Q: The target is a type III secretion protein from Pseudomonas, with this sequence: MSEHLGWAQWWARPWRSAHDDWRTLGDPVINALCLIDAPVNCTVEGITPGLPPAPHPTLLKLALASASELDFVLDLLDSICRPQTTTALQEDHYLWCKRIAKALPPQTLLPADDPLQLLRAWVEPPVWQRLRLRFCFARVLELERSHRPYAGDASRLDTLWQAVVWRMTTRASTRLVPAPHAMDN

The starting design is a 71-residue minibinder: GKKKKRSKKKFLEKIFDVFFIRYEFFKERVESSEKSSGASSEEKKAIKKIFSKFEKKFIKFLKFAFKLRSA

In silico complex, binder last:
Amino acid sequence: MSEHLGWAQWWARPWRSAHDDWRTLGDPVINALCLIDAPVNCTVEGITPGLPPAPHPTLLKLALASASELDFVLDLLDSICRPQTTTALQEDHYLWCKRIAKALPPQTLLPADDPLQLLRAWVEPPVWQRLRLRFCFARVLELERSHRPYAGDASRLDTLWQAVVWRMTTRASTRLVPAPHAMDN
Amino acid sequence: GKKKKRSKKKFLEKIFDVFFIRYEFFKERVESSEKSSGASSEEKKAIKKIFSKFEKKFIKFLKFAFKLRSA
Repeated sequence: MSEHLGWAQWWARPWRSAHDDWRTLGDPVINALCLIDAPVNCTVEGITPGLPPAPHPTLLKLALASASELDFVLDLLDSICRPQTTTALQEDHYLWCKRIAKALPPQTLLPADDPLQLLRAWVEPPVWQRLRLRFCFARVLELERSHRPYAGDASRLDTLWQAVVWRMTTRASTRLVPAPHAMDN
Repeated sequence: GKKKKRSKKKFLEKIFDVFFIRYEFFKERVESSEKSSGASSEEKKAIKKIFSKFEKKFIKFLKFAFKLRSA
């Protein structure tokens, strides 16, 4: 399937890939949309209708990423923002995250806040309205109650996301199956 | 001016909506024909051919629309 078509399908019906707890705990409108597979052009409160924007190449990969790839991205972001915290990441990923954290200005990172705020700060509101559905409802709800503007540099934030998504696409699993040749030290 | 730019954006949005509605309609017809015991092999092939032609047109429109917004 063309990436452009996948982007358009995701943009038009983002609830199709919603995290499971949006159906049980989330916004009743989103739950209803998931249940009836709502038709195109349905005006949904909280989702701004309109033409999909031209997809940023990095953002396109996130929009079409699997649930496990997004979990890995969140693990990477958490490790980058809090390098002293215990992590489930393999050592090579952990060390990579430390290098990324050292390479970025401190105001780019959010050590005291949910690192998912880095995604919210990076994308435009209509994109966030659709991407947030990929994450746990309670986590998104708590994040959205905090209205702190992002104080970091937008170009540095773009650099962070390019690096994290590159790592996601080149190394998708954090702990399920190590590469067979990883033991050939 | 600005009014012409907003009119072109609204026009492209309407075209996108029409393309997407038709794409989803044809996709559902393909899926329906594959489940139907009454549809002949020739009918299933014809429906898939229509869908494939439309899918190509939609992709072409998306590429055009994205280039206009990226300029």

Where does it sit?

A: Its two helices cover a helix near the target's N-terminus, including H4, L5, A8 and Q9, and a proline-rich target loop from G50 to P55. All structures and binding effects here are predictions, not measurements.

Q: What happens with the binder mutations E24Y, E55I and L62I?

A: E24 forms salt bridges with target R13 and R16, E55 rests on target L5, and L62 touches target H4, L5 and A8. Predicted affinity falls sharply, and no reliable pose emerges. Lost charge pairing or a poorly fitting isoleucine could be responsible.

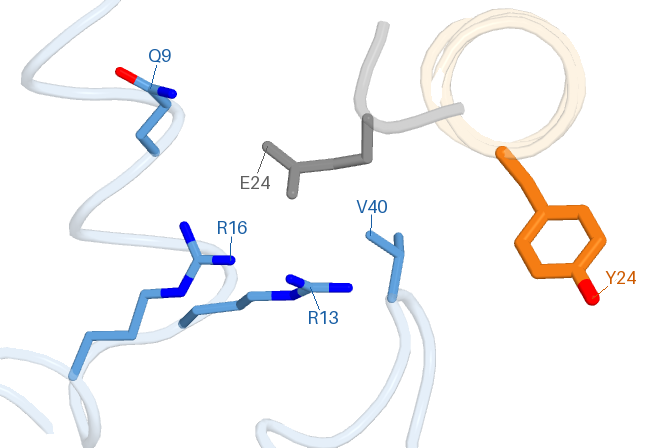
E24Y is overlaid on the earlier pose, with the old side chain gray, the new one orange, and target Q9, R13, R16 and V40 blue. Dashes in these pictures mark polar contacts in a single prediction; some don't hold up in repeat predictions, and the text doesn't count them.

Q: What about E13W, E24K and E55W?

A: E13 lies against target G50 and L51, while E24 and E55 make the contacts just described. This mutant is predicted to bind far more weakly, and its placement is uncertain. Lysine may repel the target's arginines, and the tryptophans may be too bulky.

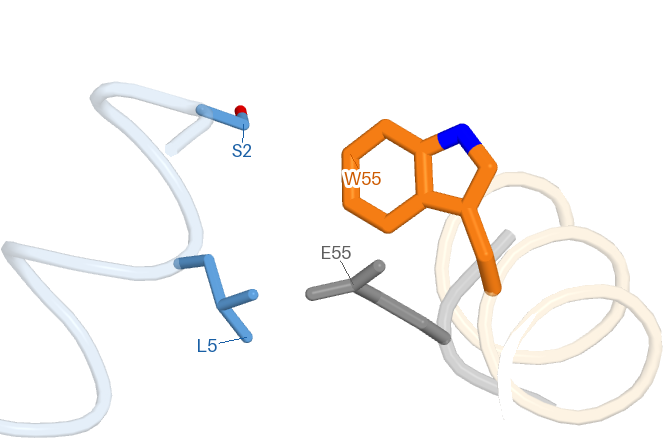
E55W is overlaid on the earlier pose beside target S2 and L5.

Q: And E13F, L62W, K63E and F66V?

A: Alongside the contacts of E13 and L62, K63 touches target H4, and F66 spans target H4, W7 and P52 through P55. The set is predicted to be very harmful, leaving no dependable pose. Valine probably cannot cover the same surface as the ring, and tryptophan may crowd the target helix.

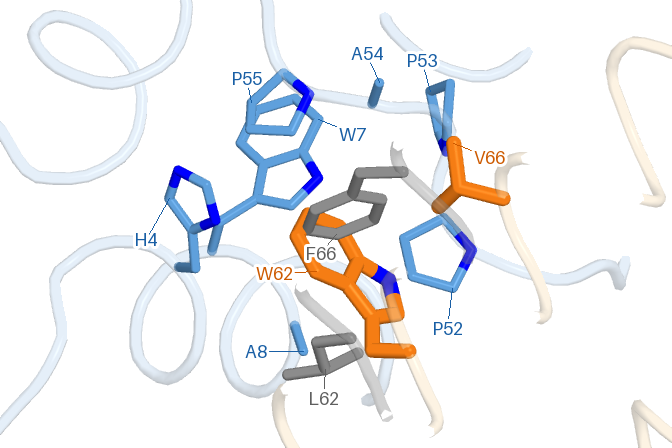
F66V and L62W appear with target H4, W7, A8 and P52 through P55.

Q: How do F16M, F20Y and K63R fare?

A: F16 nestles against target A8, L51 and P52, F20 against Q9 and A12, and K63 against H4. Predicted affinity falls steeply, with no clear binding arrangement. Losing the rigid F16 ring may matter, though the mutations cannot be separated.

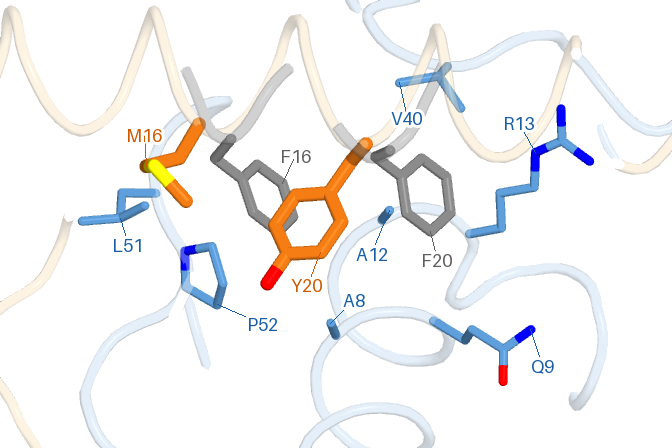
F20Y and F16M are overlaid on the earlier pose near target A8, Q9, A12, L51 and P52.

Q: What does Y23D do alone?

A: Y23 leans on target L5 and Q9. The mutation is expected to reduce affinity greatly, and the binder cannot be placed reliably. A short, charged aspartate is probably poor cover for the target's leucine.

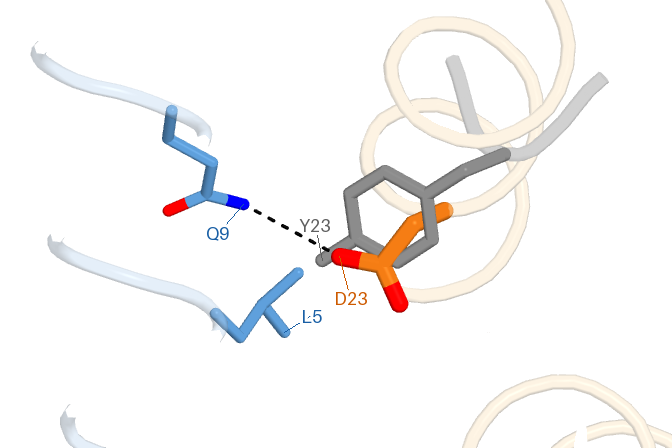
Y23D is shown with target L5 and Q9.

Q: What about F16W, K27L and F66V?

A: Both phenylalanines bridge the target's helix and loop, whereas K27 only grazes target Q9. The mutant is predicted to bind much more weakly, without a convincing pose. Enlarging one ring and removing the other may spoil the fit, so the starting design remains the template, the best so far on which mutants are built.

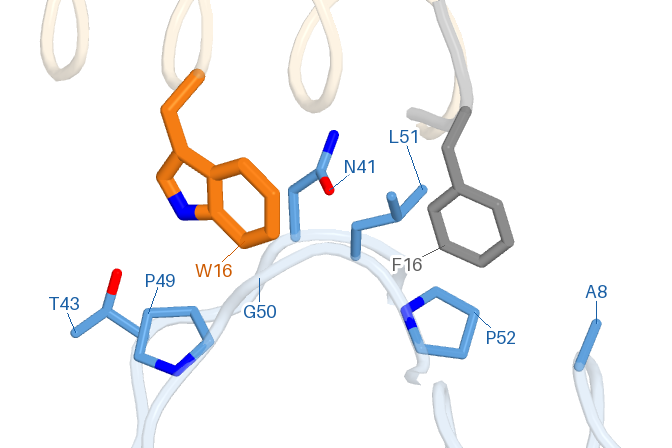
F16W is overlaid on the earlier pose near target A8, G50, L51 and P52.

Q: And R69Q?

A: R69 rests against target P53. Predicted affinity rises substantially, and this mutant becomes the template. Q69 keeps that contact and hydrogen-bonds to the backbone of target P52, while binder L12 now reaches target L51. The shorter, neutral amide seems better suited to this uncharged loop, where the backbone offers the polar partners.

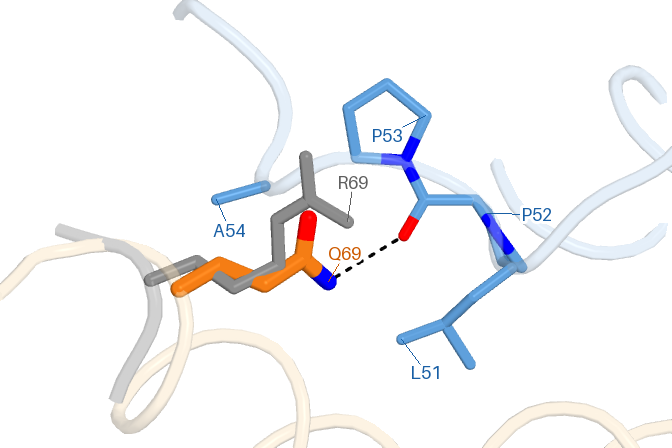
R69Q is shown beside target L51, P52, P53 and A54.

Q: What follows from F20I, Y23E, K27T and Q69W?

A: On the target, F20 touches Q9, A12 and R13, Y23 meets L5 and Q9, K27 brushes Q9, and Q69 engages P52 and P53. The combination is predicted to be strongly harmful. I20 shifts to target A8, A12 and V40, T27 has no lasting contact, and W69 lies on target L51 and P53 without the backbone bond. Binder E23 and D17 gain hydrogen bonds to target Q9 and N41, respectively, but E24 loses its bond to Q9. Lost packing may outweigh the gains, since binder positions 23 and 62 leave target L5, and L12 leaves target L51.

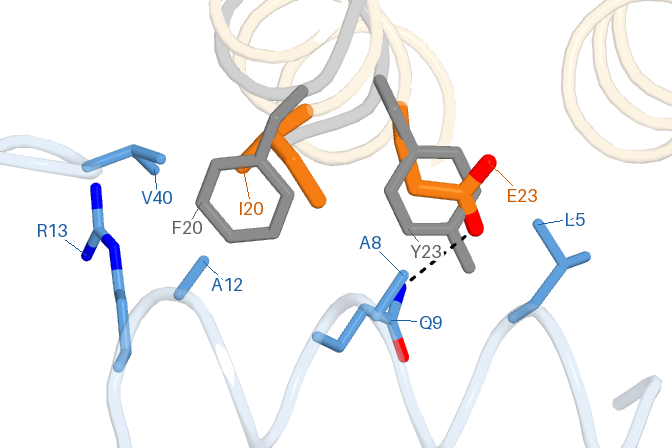
F20I and Y23E appear with target L5, A8, Q9, A12, R13 and V40.

Q: How about E13L, D17N and E24N?

A: E13 touches target G50 and L51, D17 skims target N41, and E24 pairs with target R13 and R16 while hydrogen-bonding to Q9. This mutant is predicted to bind more tightly and becomes the template. L13 retains target G50, N17 has no consistent partner, and N24 keeps the Q9 bond while resting on target R13. Binder Y23 and Q69 lose their packing on target Q9 and P53. These contacts do not explain the gain, but the salt bridges appear dispensable here.

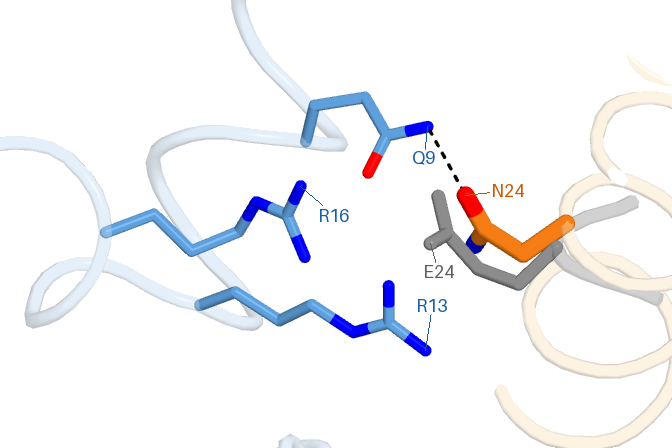
E24N is shown with target Q9, R13 and R16.

Q: What does F16D do?

A: F16 sits among target A8, A12, L51 and P52. Predicted affinity falls drastically, and no trustworthy pose remains. Aspartate probably both sacrifices the ring's packing and brings a charge into nonpolar surroundings.

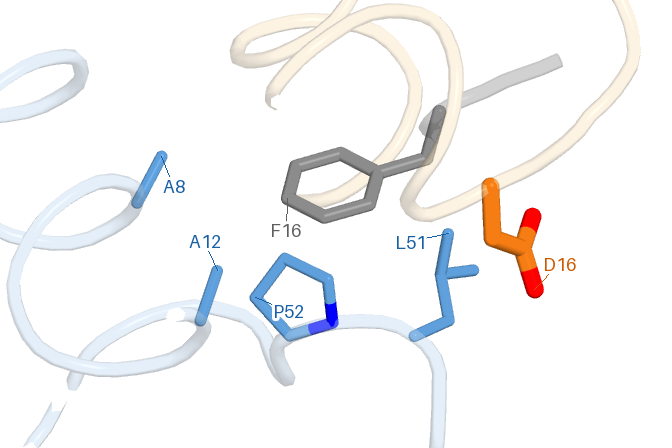
F16D is overlaid on the earlier pose among target A8, A12, L51 and P52.

Q: And E28R?

A: E28 has no persistent target contact. The mutation is predicted to be harmless but brings no clear gain, so it is not kept. R28 forms a salt bridge with target D37 yet approaches the like charge of target R13, which binder N24 no longer rests on. These effects may cancel.

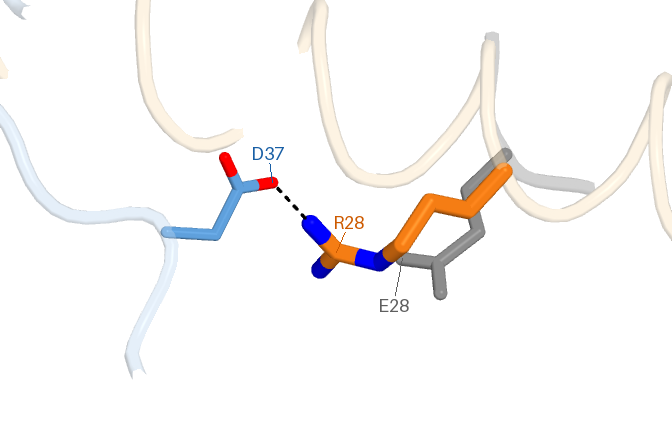
E28R is shown beside target D37.

Q: What about E55D?

A: E55 lies along target L5. Shortening it is expected to reduce affinity, and the template stays. D55 scarcely reaches that leucine. Since the charge is unchanged, glutamate's extra methylene probably supplies useful packing.

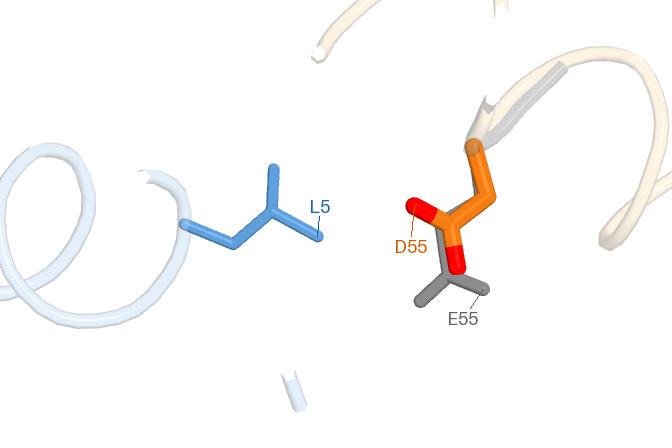
E55D is shown next to target L5.

Q: How do L13M, F20Y, F58L and F66N fare?

A: L13 meets target G50, F20 meets target Q9, A12, R13 and P39, F58 covers target L5, and F66 spans target H4, W7 and the loop. Predicted affinity falls heavily, and the pose is unresolved. A small polar residue replacing F66 is a plausible cause, although the other mutations may contribute.

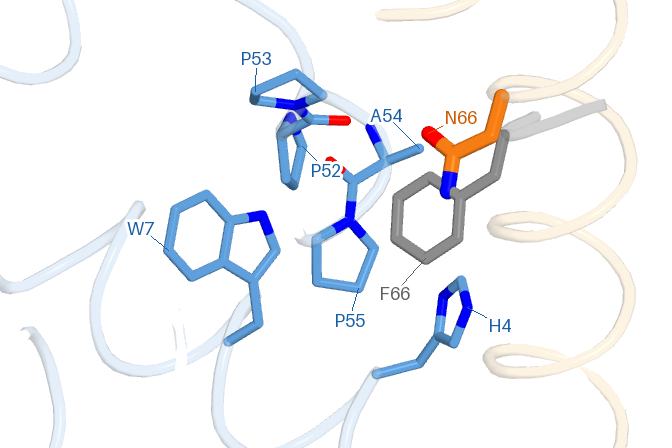
F66N appears with target H4, W7 and P52 through P55.

Q: And F16V, F20D, F66L and Q69L?

A: The three rings cover much of the target's helix and loop, while Q69 touches target L51 and bonds to the P52 backbone. This mutant is predicted to bind far more weakly and has no credible pose. It probably gives up too much nonpolar contact, and leucine's side chain cannot make that hydrogen bond.

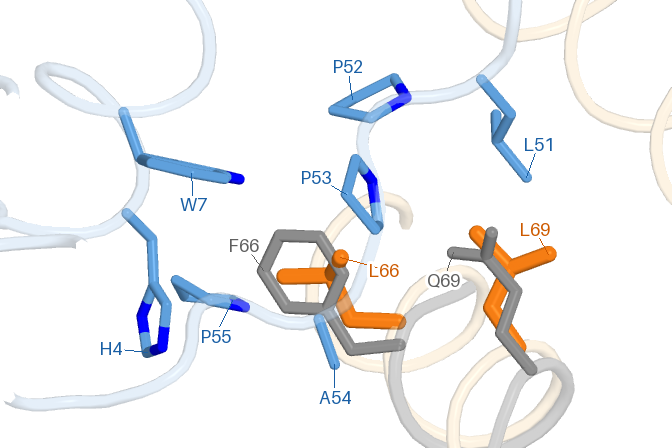
F66L and Q69L are overlaid on the earlier pose near target H4, W7 and L51 through P55.

Q: What about F20L, F54H, K63H and L68V?

A: F20 contacts target Q9, A12, R13 and P39, and K63 contacts target H4, while F54 and L68 have no regular target partner. Together the mutations are predicted to be helpful, and all are kept. L20 retains target Q9 and P39, H63 hydrogen-bonds to target H4, and H54 and V68 still lack steady contacts. The new bond may explain the gain, but no mutant isolates it.

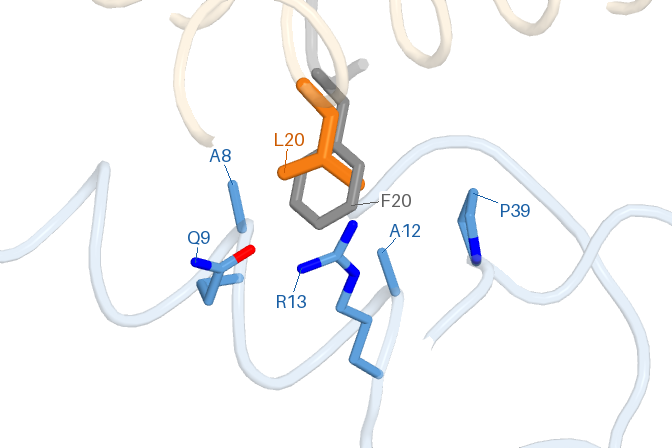
F20L is shown with target A8, Q9, A12, R13 and P39.

Q: Which design is best overall?

A: That latest template, which carries E13L, D17N, F20L, E24N, F54H, K63H, L68V and R69Q. Its interface is modelled with confidence, and it is predicted to bind much more tightly than the start. Its sequence is: GKKKKRSKKKFLLKIFNVFLIRYNFFKERVESSEKSSGASSEEKKAIKKIFSKHEKKFIKFLHFAFKVQSA

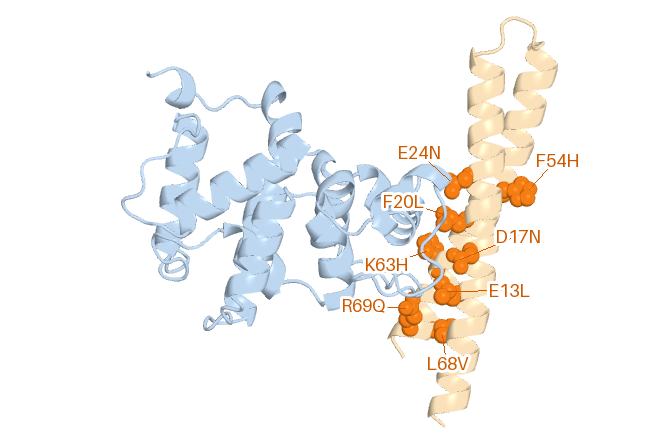
The final complex shows the target in pale blue and the binder in pale orange, with side chains that differ from the start as orange spheres.

Q: What does this target want from a binder?

A: The predictions favor phenylalanines at binder positions 16 and 66, bridging the target's helix and loop, with binder Y23, E55, F58, I59 and L62 surrounding target L5. Single mutations support F16, Y23 and the length of E55, whereas the case for F66 rests on combined changes.

They also favor glutamine at 69, bonding to the target's loop backbone. Leucines at 13 and 20, asparagine at 24 facing target Q9, and histidine at 63 facing target H4 are favored as parts of groups. They argue against aspartate at 16 or 23, shortening position 55 and, less directly, shrinking F66 or trading packing on target L5 for hydrogen bonds elsewhere.